Q: What is the target, and where does the antibody sit on it?

A: It is the ribonuclease VapC from a Caldilineaceae bacterium, and the antibody Fv is modelled against a mostly helical surface. All structures and binding outcomes here are computed, not measured.

Q: The target sequence is: MADSRICVDTDIVVDYLQGKHDAFINAILRFDACITSITLFELESVATLTTRQTQLLYQVYLAVNTLPFDDEAARHTARIMKEHRANERQLGLNDALVAGICVAAQVPLLTRKVRSFRYVEDLQVITPEDLAEI

The starting design, our first baseline, is: VH: EVQLVESGGNLVQPGGSLRLSCEVSGFTFSDSFMSWVRQAPGQGLEWLSIINDGDFIYYAESVKDRFTISRPDSKNTLYLQMNSLRAEDTGTYFCARIDKNGRNRKMVWGQGTTVTVSS VL: DIQMTQSPSSLSASVGDRVTITCQASQDVLNFLNWYQQKPGKAPKLLIYGASRLQTGVSSKFSGSGSGTHFTLTISSLQPEDIATYYCQQLFNIPLSFGGGTKVEIK

Structure prediction before any mutation:
Amino acid sequence: MADSRICVDTDIVVDYLQGKHDAFINAILRFDACITSITLFELESVATLTTRQTQLLYQVYLAVNTLPFDDEAARHTARIMKEHRANERQLGLNDALVAGICVAAQVPLLTRKVRSFRYVEDLQVITPEDLAEI
Amino acid sequence: EVQLVESGGNLVQPGGSLRLSCEVSGFTFSDSFMSWVRQAPGQGLEWLSIINDGDFIYYAESVKDRFTISRPDSKNTLYLQMNSLRAEDTGTYFCARIDKNGRNRKMVWGQGTTVTVSS
Amino acid sequence: DIQMTQSPSSLSASVGDRVTITCQASQDVLNFLNWYQQKPGKAPKLLIYGASRLQTGVSSKFSGSGSGTHFTLTISSLQPEDIATYYCQQLFNIPLSFGGGTKVEIK
């Protein structure tokens, strides 16, 4: 069976660590789940986790592969940031990097931050609500 | 083809030390979780430790603070440093690779290396 | 920690019999459950992954079913080469615990 990929944004992983499990669980059950190297960086930068949260994070790392920030991702990130600046639209650096990686890999992004990515036209955004209604 | 070859098993006295090695080939080592599993004679399988290519390391309580798992940069080798060995550490030690590719969580095993802790 | 309870601990069956082994998880492990065959002096061999998916090169006489907390391994027609100990393992979360094993023998 060929599995479609889905990229899980940092907010969904943080939800999982905080006991809001459904979106992440649905992603790993239904898709070949990934995170970006930016999400990996953000997760590794968390200063303090409880024992339970550490166990959940280990489950995340076991469940997903990491999409790299390569040359193609860098070019897409640069394009996305130029387009946003030219149109006076806001997109944080980390979100732009995540978007660039997902566009380069041609993988949809699962996130709650729909408004953050609304101007990235070649990125497919999926919400937890979208995933639950499938 | 995926291959995992353990070595370094030997006879040691209680309190002694031993380093096991696992040479890996046929897959991308940097994208794998690697694990050690042991089996005492006539007993079941006991999962001991896991490591990825970052800071994710975990040890079973039975070996915590005595055993150290490592995978040096740029090498296709997994190590298990075993210190303060006890008789109950006697067994066959298997190196294993865990495929973390989404829903396909497979564990592929080496042939094992035998450790005997006896006076 | 997730406990894996495997039953029976041993069984004897005749050549050609259908054999069923069960594995119970103390917590929901979804479908992250593997089955292994181990012959004396050998490393465990993967038979089934993801609860029901047959590993490449493994005979279709082996099948797995179940999800959540209850899982079964079935051998459709037992043969002498199937004498082994069979283990389940959950791969949902660390520690990646094994069942206690089921020794299968021929009468």

Numbering runs sequentially along each chain. What does light-chain L30R do?

A: In CDR-L1, L30 rests against target I25, I28 and L29. Arginine is predicted to impair binding severely, and no reliable pose emerges. A charge probably suits this hydrophobic patch poorly.

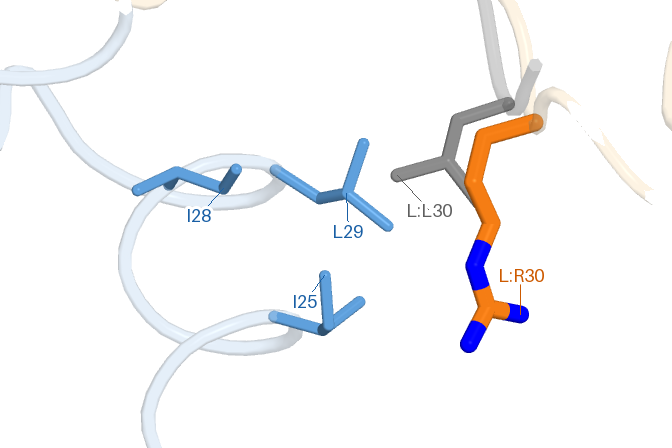
Light-chain L30R is shown by target I25, I28 and L29, with the old side chain gray, the new orange and target residues blue. These views use one predicted model apiece and draw its polar contacts as dashes; the description keeps to bonds found in a majority of the models.

Q: What about heavy-chain K100D + light-chain F92M + light-chain P95T?

A: K100 in CDR-H3 touches target L62. In CDR-L3, F92 meets target Q59, while P95 has no lasting contact. Predicted affinity decreases sharply. The placement is uncertain, and no single substitution can be blamed.

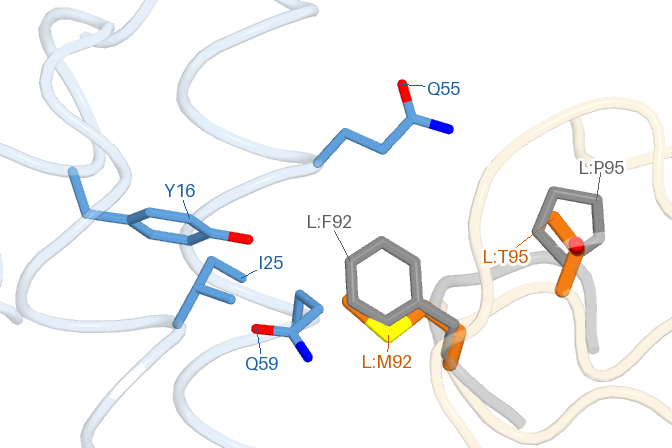
Light-chain F92M + P95T is overlaid on the baseline pose near target Y16, I25, Q55 and Q59.

Q: And heavy-chain K100Y alone?

A: Replacing the lysine beside target L62 with tyrosine is predicted to be very damaging. No dependable pose results, though a bulky ring may not fit where a flexible chain does.

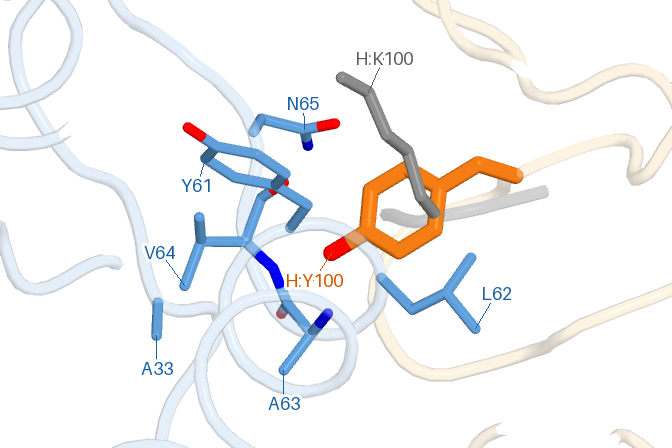
Heavy-chain K100Y appears with target Y61, L62 and N65.

Q: What does heavy-chain D55S change?

A: D55 in CDR-H2 lies near target E44, another negative charge. Serine is predicted to be tolerated, with no clear gain, so the baseline stays. It hydrogen-bonds to E44, and the flat result suggests the repulsion costs little.

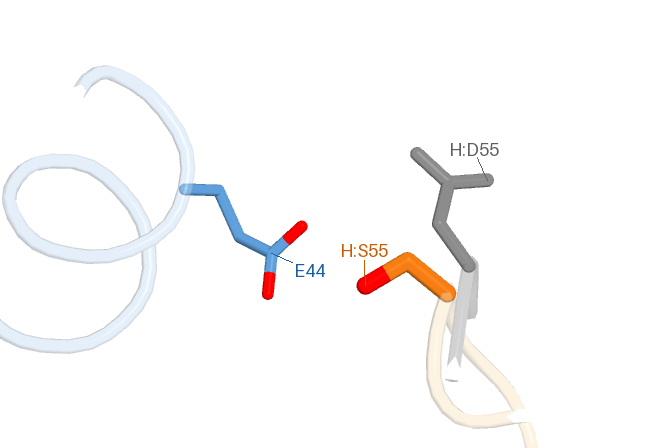
Heavy-chain D55S is drawn beside target E44.

Q: How does heavy-chain I57V + light-chain L91I + light-chain F92L fare?

A: I57 in CDR-H2 grazes target Y58, L91 in CDR-L3 grazes target L62, and its neighbour F92 lies against target Q59. This candidate is predicted to impair binding greatly and has no trustworthy pose. Both candidates that replace light-chain F92 suffer, hinting that its ring matters, but neither isolates it.

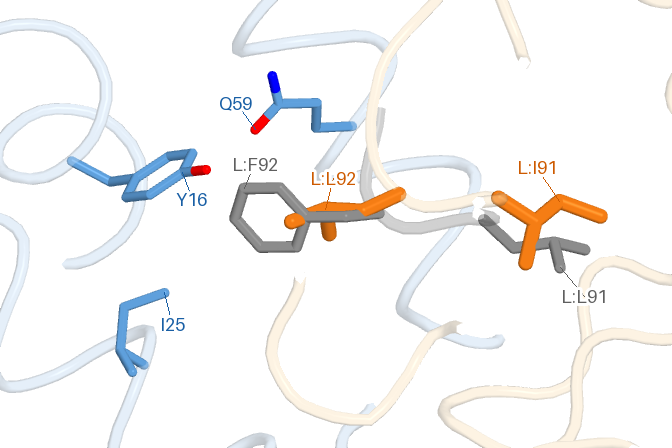
Light-chain L91I + F92L is shown with target Y16, I25 and Q59.

Q: What happens with heavy-chain R103I?

A: R103 in CDR-H3 forms a salt bridge with target D3, lies against target I28 and L29, and hydrogen-bonds to the L29 backbone. Predicted affinity decreases. Isoleucine only brushes I28, and the pose shifts, trading contacts elsewhere. Losing arginine's reach and polar bonds is the likely cause.

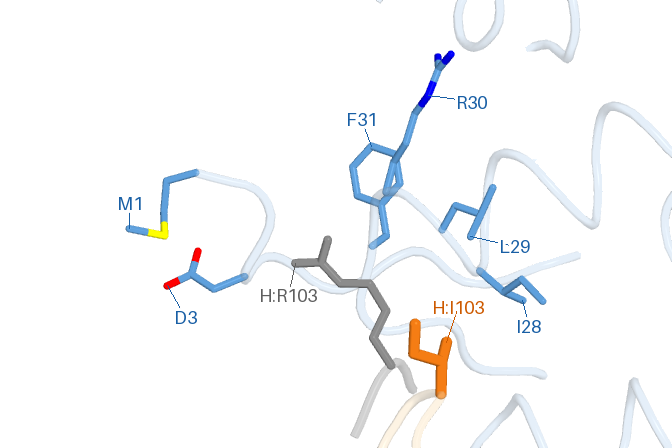
Heavy-chain R103I appears near target D3, I28 and L29.

Q: And heavy-chain G54L + F56M + K100N?

A: In CDR-H2, G54 has no stable contact and F56 meets target Y58 and Y61; heavy-chain K100 touches target L62. The combination is predicted to improve binding and becomes the baseline.

Heavy-chain L54 reaches target L40 and E44. Heavy-chain M56 spreads across target T54, L57, Y58 and Y61, its backbone hydrogen-bonding to that Y58. Heavy-chain N100 keeps the L62 contact and bonds to the backbone of target Y61 and L62. Heavy-chain F33, I50 and N52 also engage target Y58, while heavy-chain R103 loses its packing. Broader hydrophobic coverage may explain the gain, but the substitutions share the credit.

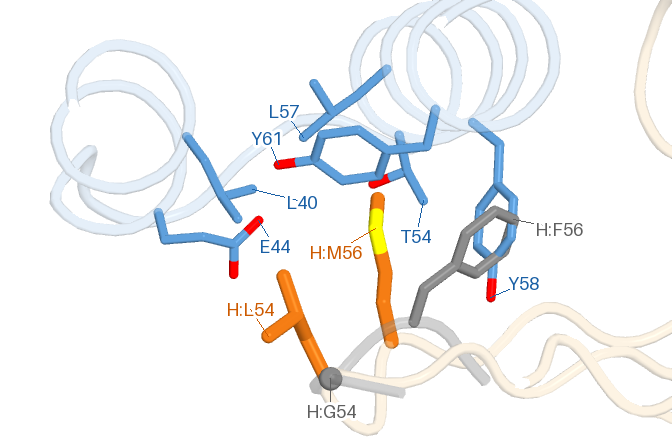
Heavy-chain G54L + F56M is shown among target L40, E44, T54, L57, Y58 and Y61.

Q: What does light-chain P95S do?

A: The proline now skims target Q55. Serine is predicted to be highly damaging, leaving the placement unresolved. So faint a contact hardly explains that; proline's rigidity may hold CDR-L3 in shape.

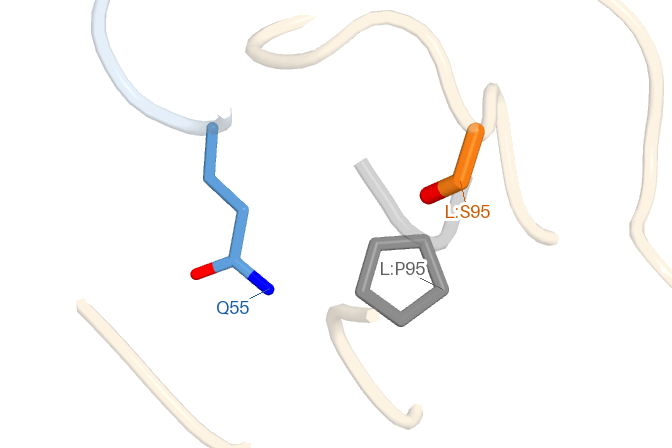
Light-chain P95S is drawn beside target Q55.

Q: How about light-chain N93D?

A: N93 in CDR-L3 rests against target Q59. Predicted affinity increases, and the substitution joins the baseline. Aspartate keeps that contact, hydrogen-bonds to Q59 and forms a salt bridge with target R52. The complementary charge, at nearly the same size, probably accounts for the gain.

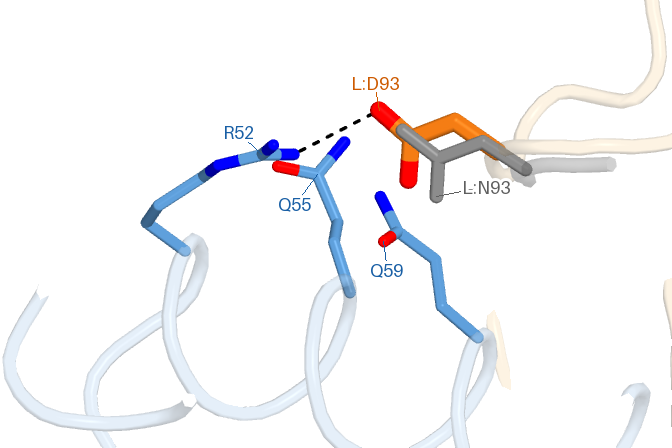
Light-chain N93D appears with target R52, Q55 and Q59.

Q: What happens with heavy-chain N52Y?

A: N52 in CDR-H2 sits against target Y58 and hydrogen-bonds to it through its own backbone. Tyrosine is predicted to impair binding severely. There is no reliable pose, but crowding is plausible.

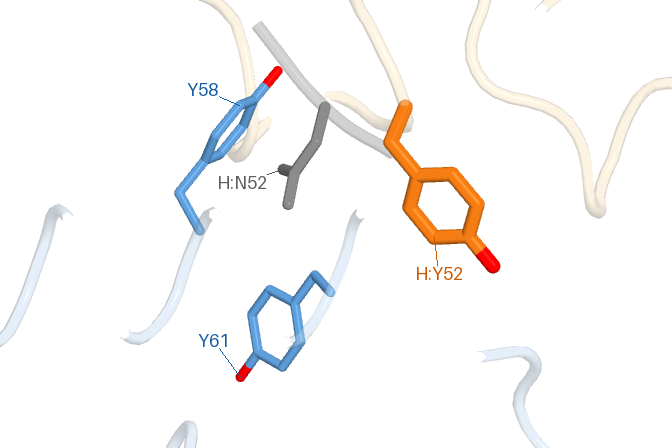
Heavy-chain N52Y is shown near target Y58 and Y61.

Q: And heavy-chain N52A?

A: This shortens the same side chain beside target Y58. Predicted affinity again decreases steeply, with no settled pose. Since both larger and smaller replacements suffer, asparagine's particular shape and polarity may support the loop.

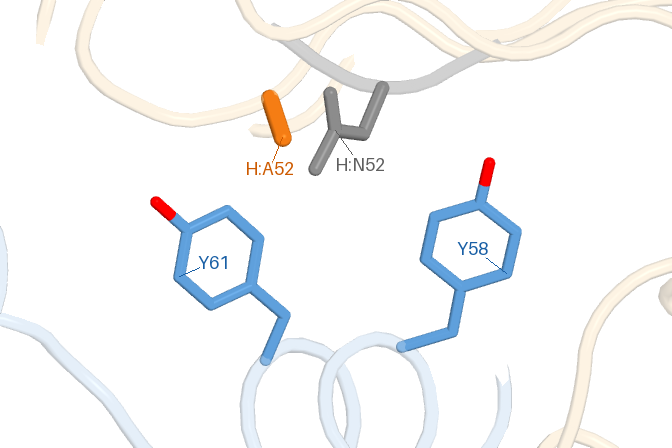
Heavy-chain N52A is drawn with target Y58 and Y61.

Q: What does heavy-chain N100K do?

A: It restores the starting lysine where asparagine touches target L62 and bonds to the backbone of target Y61 and L62. The reversal is predicted to be advantageous and enters the baseline. Lysine still touches L62 and hydrogen-bonds to target N65 and the backbone of target Y61 and V64, probably thanks to its longer reach. This suggests the earlier gain comes from heavy-chain G54L + F56M.

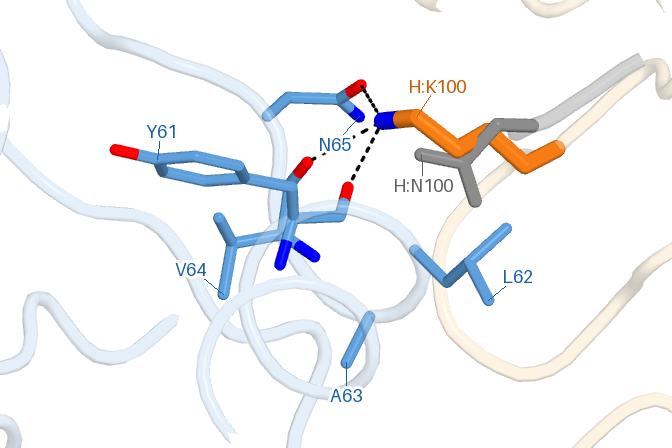
Heavy-chain N100K appears alongside target Y61 through N65.

Q: How does heavy-chain R105K fare?

A: R105 in CDR-H3 leans on target L62. Despite keeping the charge, lysine is predicted to be very damaging. It still meets L62, and some contacts appear elsewhere, but heavy-chain L54 loses target L40 and heavy-chain M56 loses target T54 and L57. The local contact offers no explanation; arginine may help position the wider interface.

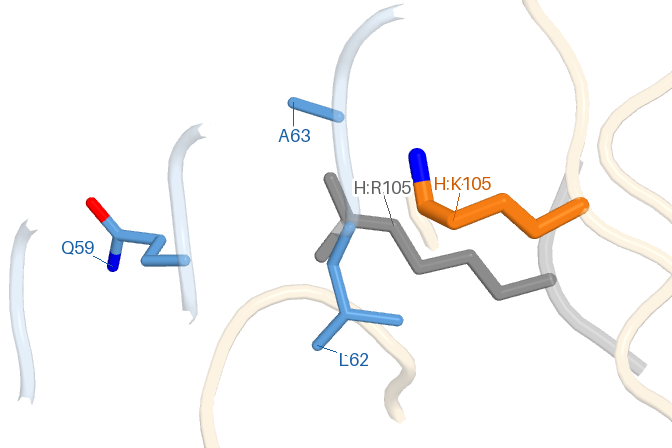
Heavy-chain R105K is shown by target Q59, L62 and A63.

Q: What about light-chain I94V?

A: I94 in CDR-L3 contacts target Q55 and Y58, and its backbone hydrogen-bonds to Q55. Predicted affinity is essentially unchanged, and the baseline keeps isoleucine. Valine preserves these contacts, so the extra methyl group seems dispensable.

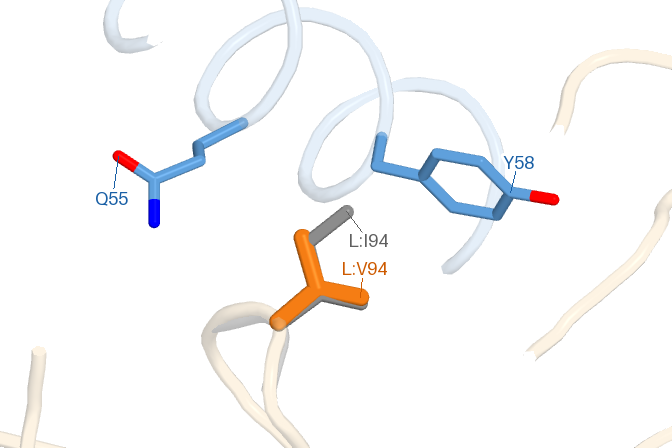
Light-chain I94V is drawn near target Q55 and Y58.

Q: And heavy-chain Y58F?

A: This CDR-H2 tyrosine lies against target T51 and Q55 and hydrogen-bonds to Q55. Removing its hydroxyl is predicted to impair binding greatly. Phenylalanine meets target T54, Q55 and Y58 without that bond. Among other rearrangements, light-chain D1 also loses its bond to Q55. The hydroxyl probably anchors a polar network there.

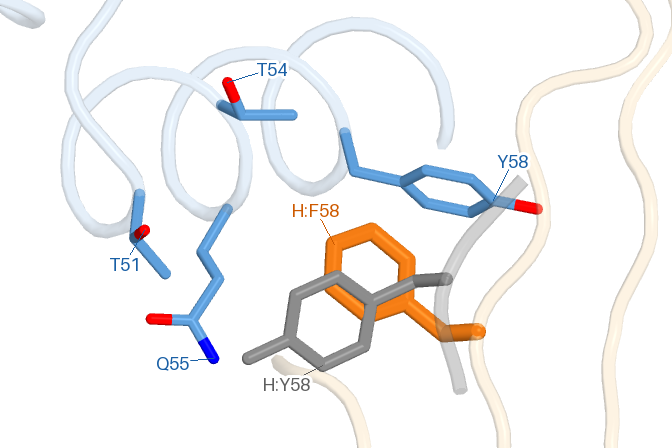
Heavy-chain Y58F appears with target T51, T54, Q55 and Y58.

Q: Which design comes out best overall?

A: The one carrying heavy-chain G54L + heavy-chain F56M + light-chain N93D. Its interface is confidently modelled, and it is predicted to bind far better than the start.

Its sequence is: VH: EVQLVESGGNLVQPGGSLRLSCEVSGFTFSDSFMSWVRQAPGQGLEWLSIINDLDMIYYAESVKDRFTISRPDSKNTLYLQMNSLRAEDTGTYFCARIDKNGRNRKMVWGQGTTVTVSS VL: DIQMTQSPSSLSASVGDRVTITCQASQDVLNFLNWYQQKPGKAPKLLIYGASRLQTGVSSKFSGSGSGTHFTLTISSLQPEDIATYYCQQLFDIPLSFGGGTKVEIK

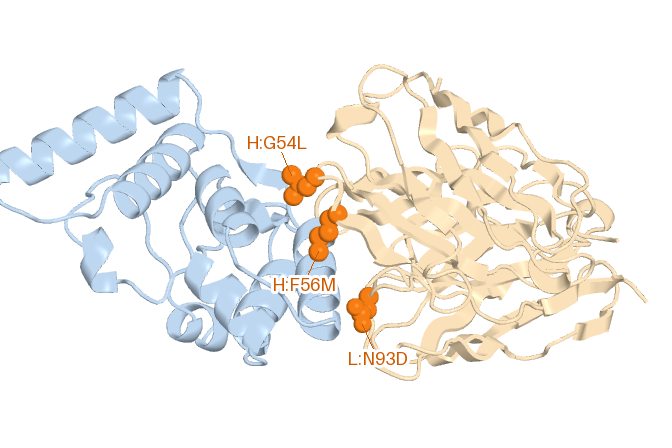
The whole final complex shows the target in pale blue and the binder in pale orange, with side chains that differ from the start as orange spheres.

Q: What does this target want from a binder?

A: The predictions favor broad packing around target Y58, Y61 and L62, supplied by heavy-chain F33, I50 and I98, with leucine at heavy-chain 54 and methionine at 56 extending the coverage. Light-chain L30 covers a second hydrophobic patch at target I25, I28 and L29, while light-chain 94 accepts isoleucine or valine.

Around that core, they favor specific polar partners: light-chain D93 for target R52 and Q59, heavy-chain K100 for target N65 and the nearby backbone, and heavy-chain Y58, hydroxyl intact, for target Q55. They also favor keeping heavy-chain N52, R103 and R105, light-chain P95 and, less certainly, light-chain F92.

They argue against arginine at light-chain 30, a bulky ring at heavy-chain 52 or 100, and assuming that a conservative substitution is harmless.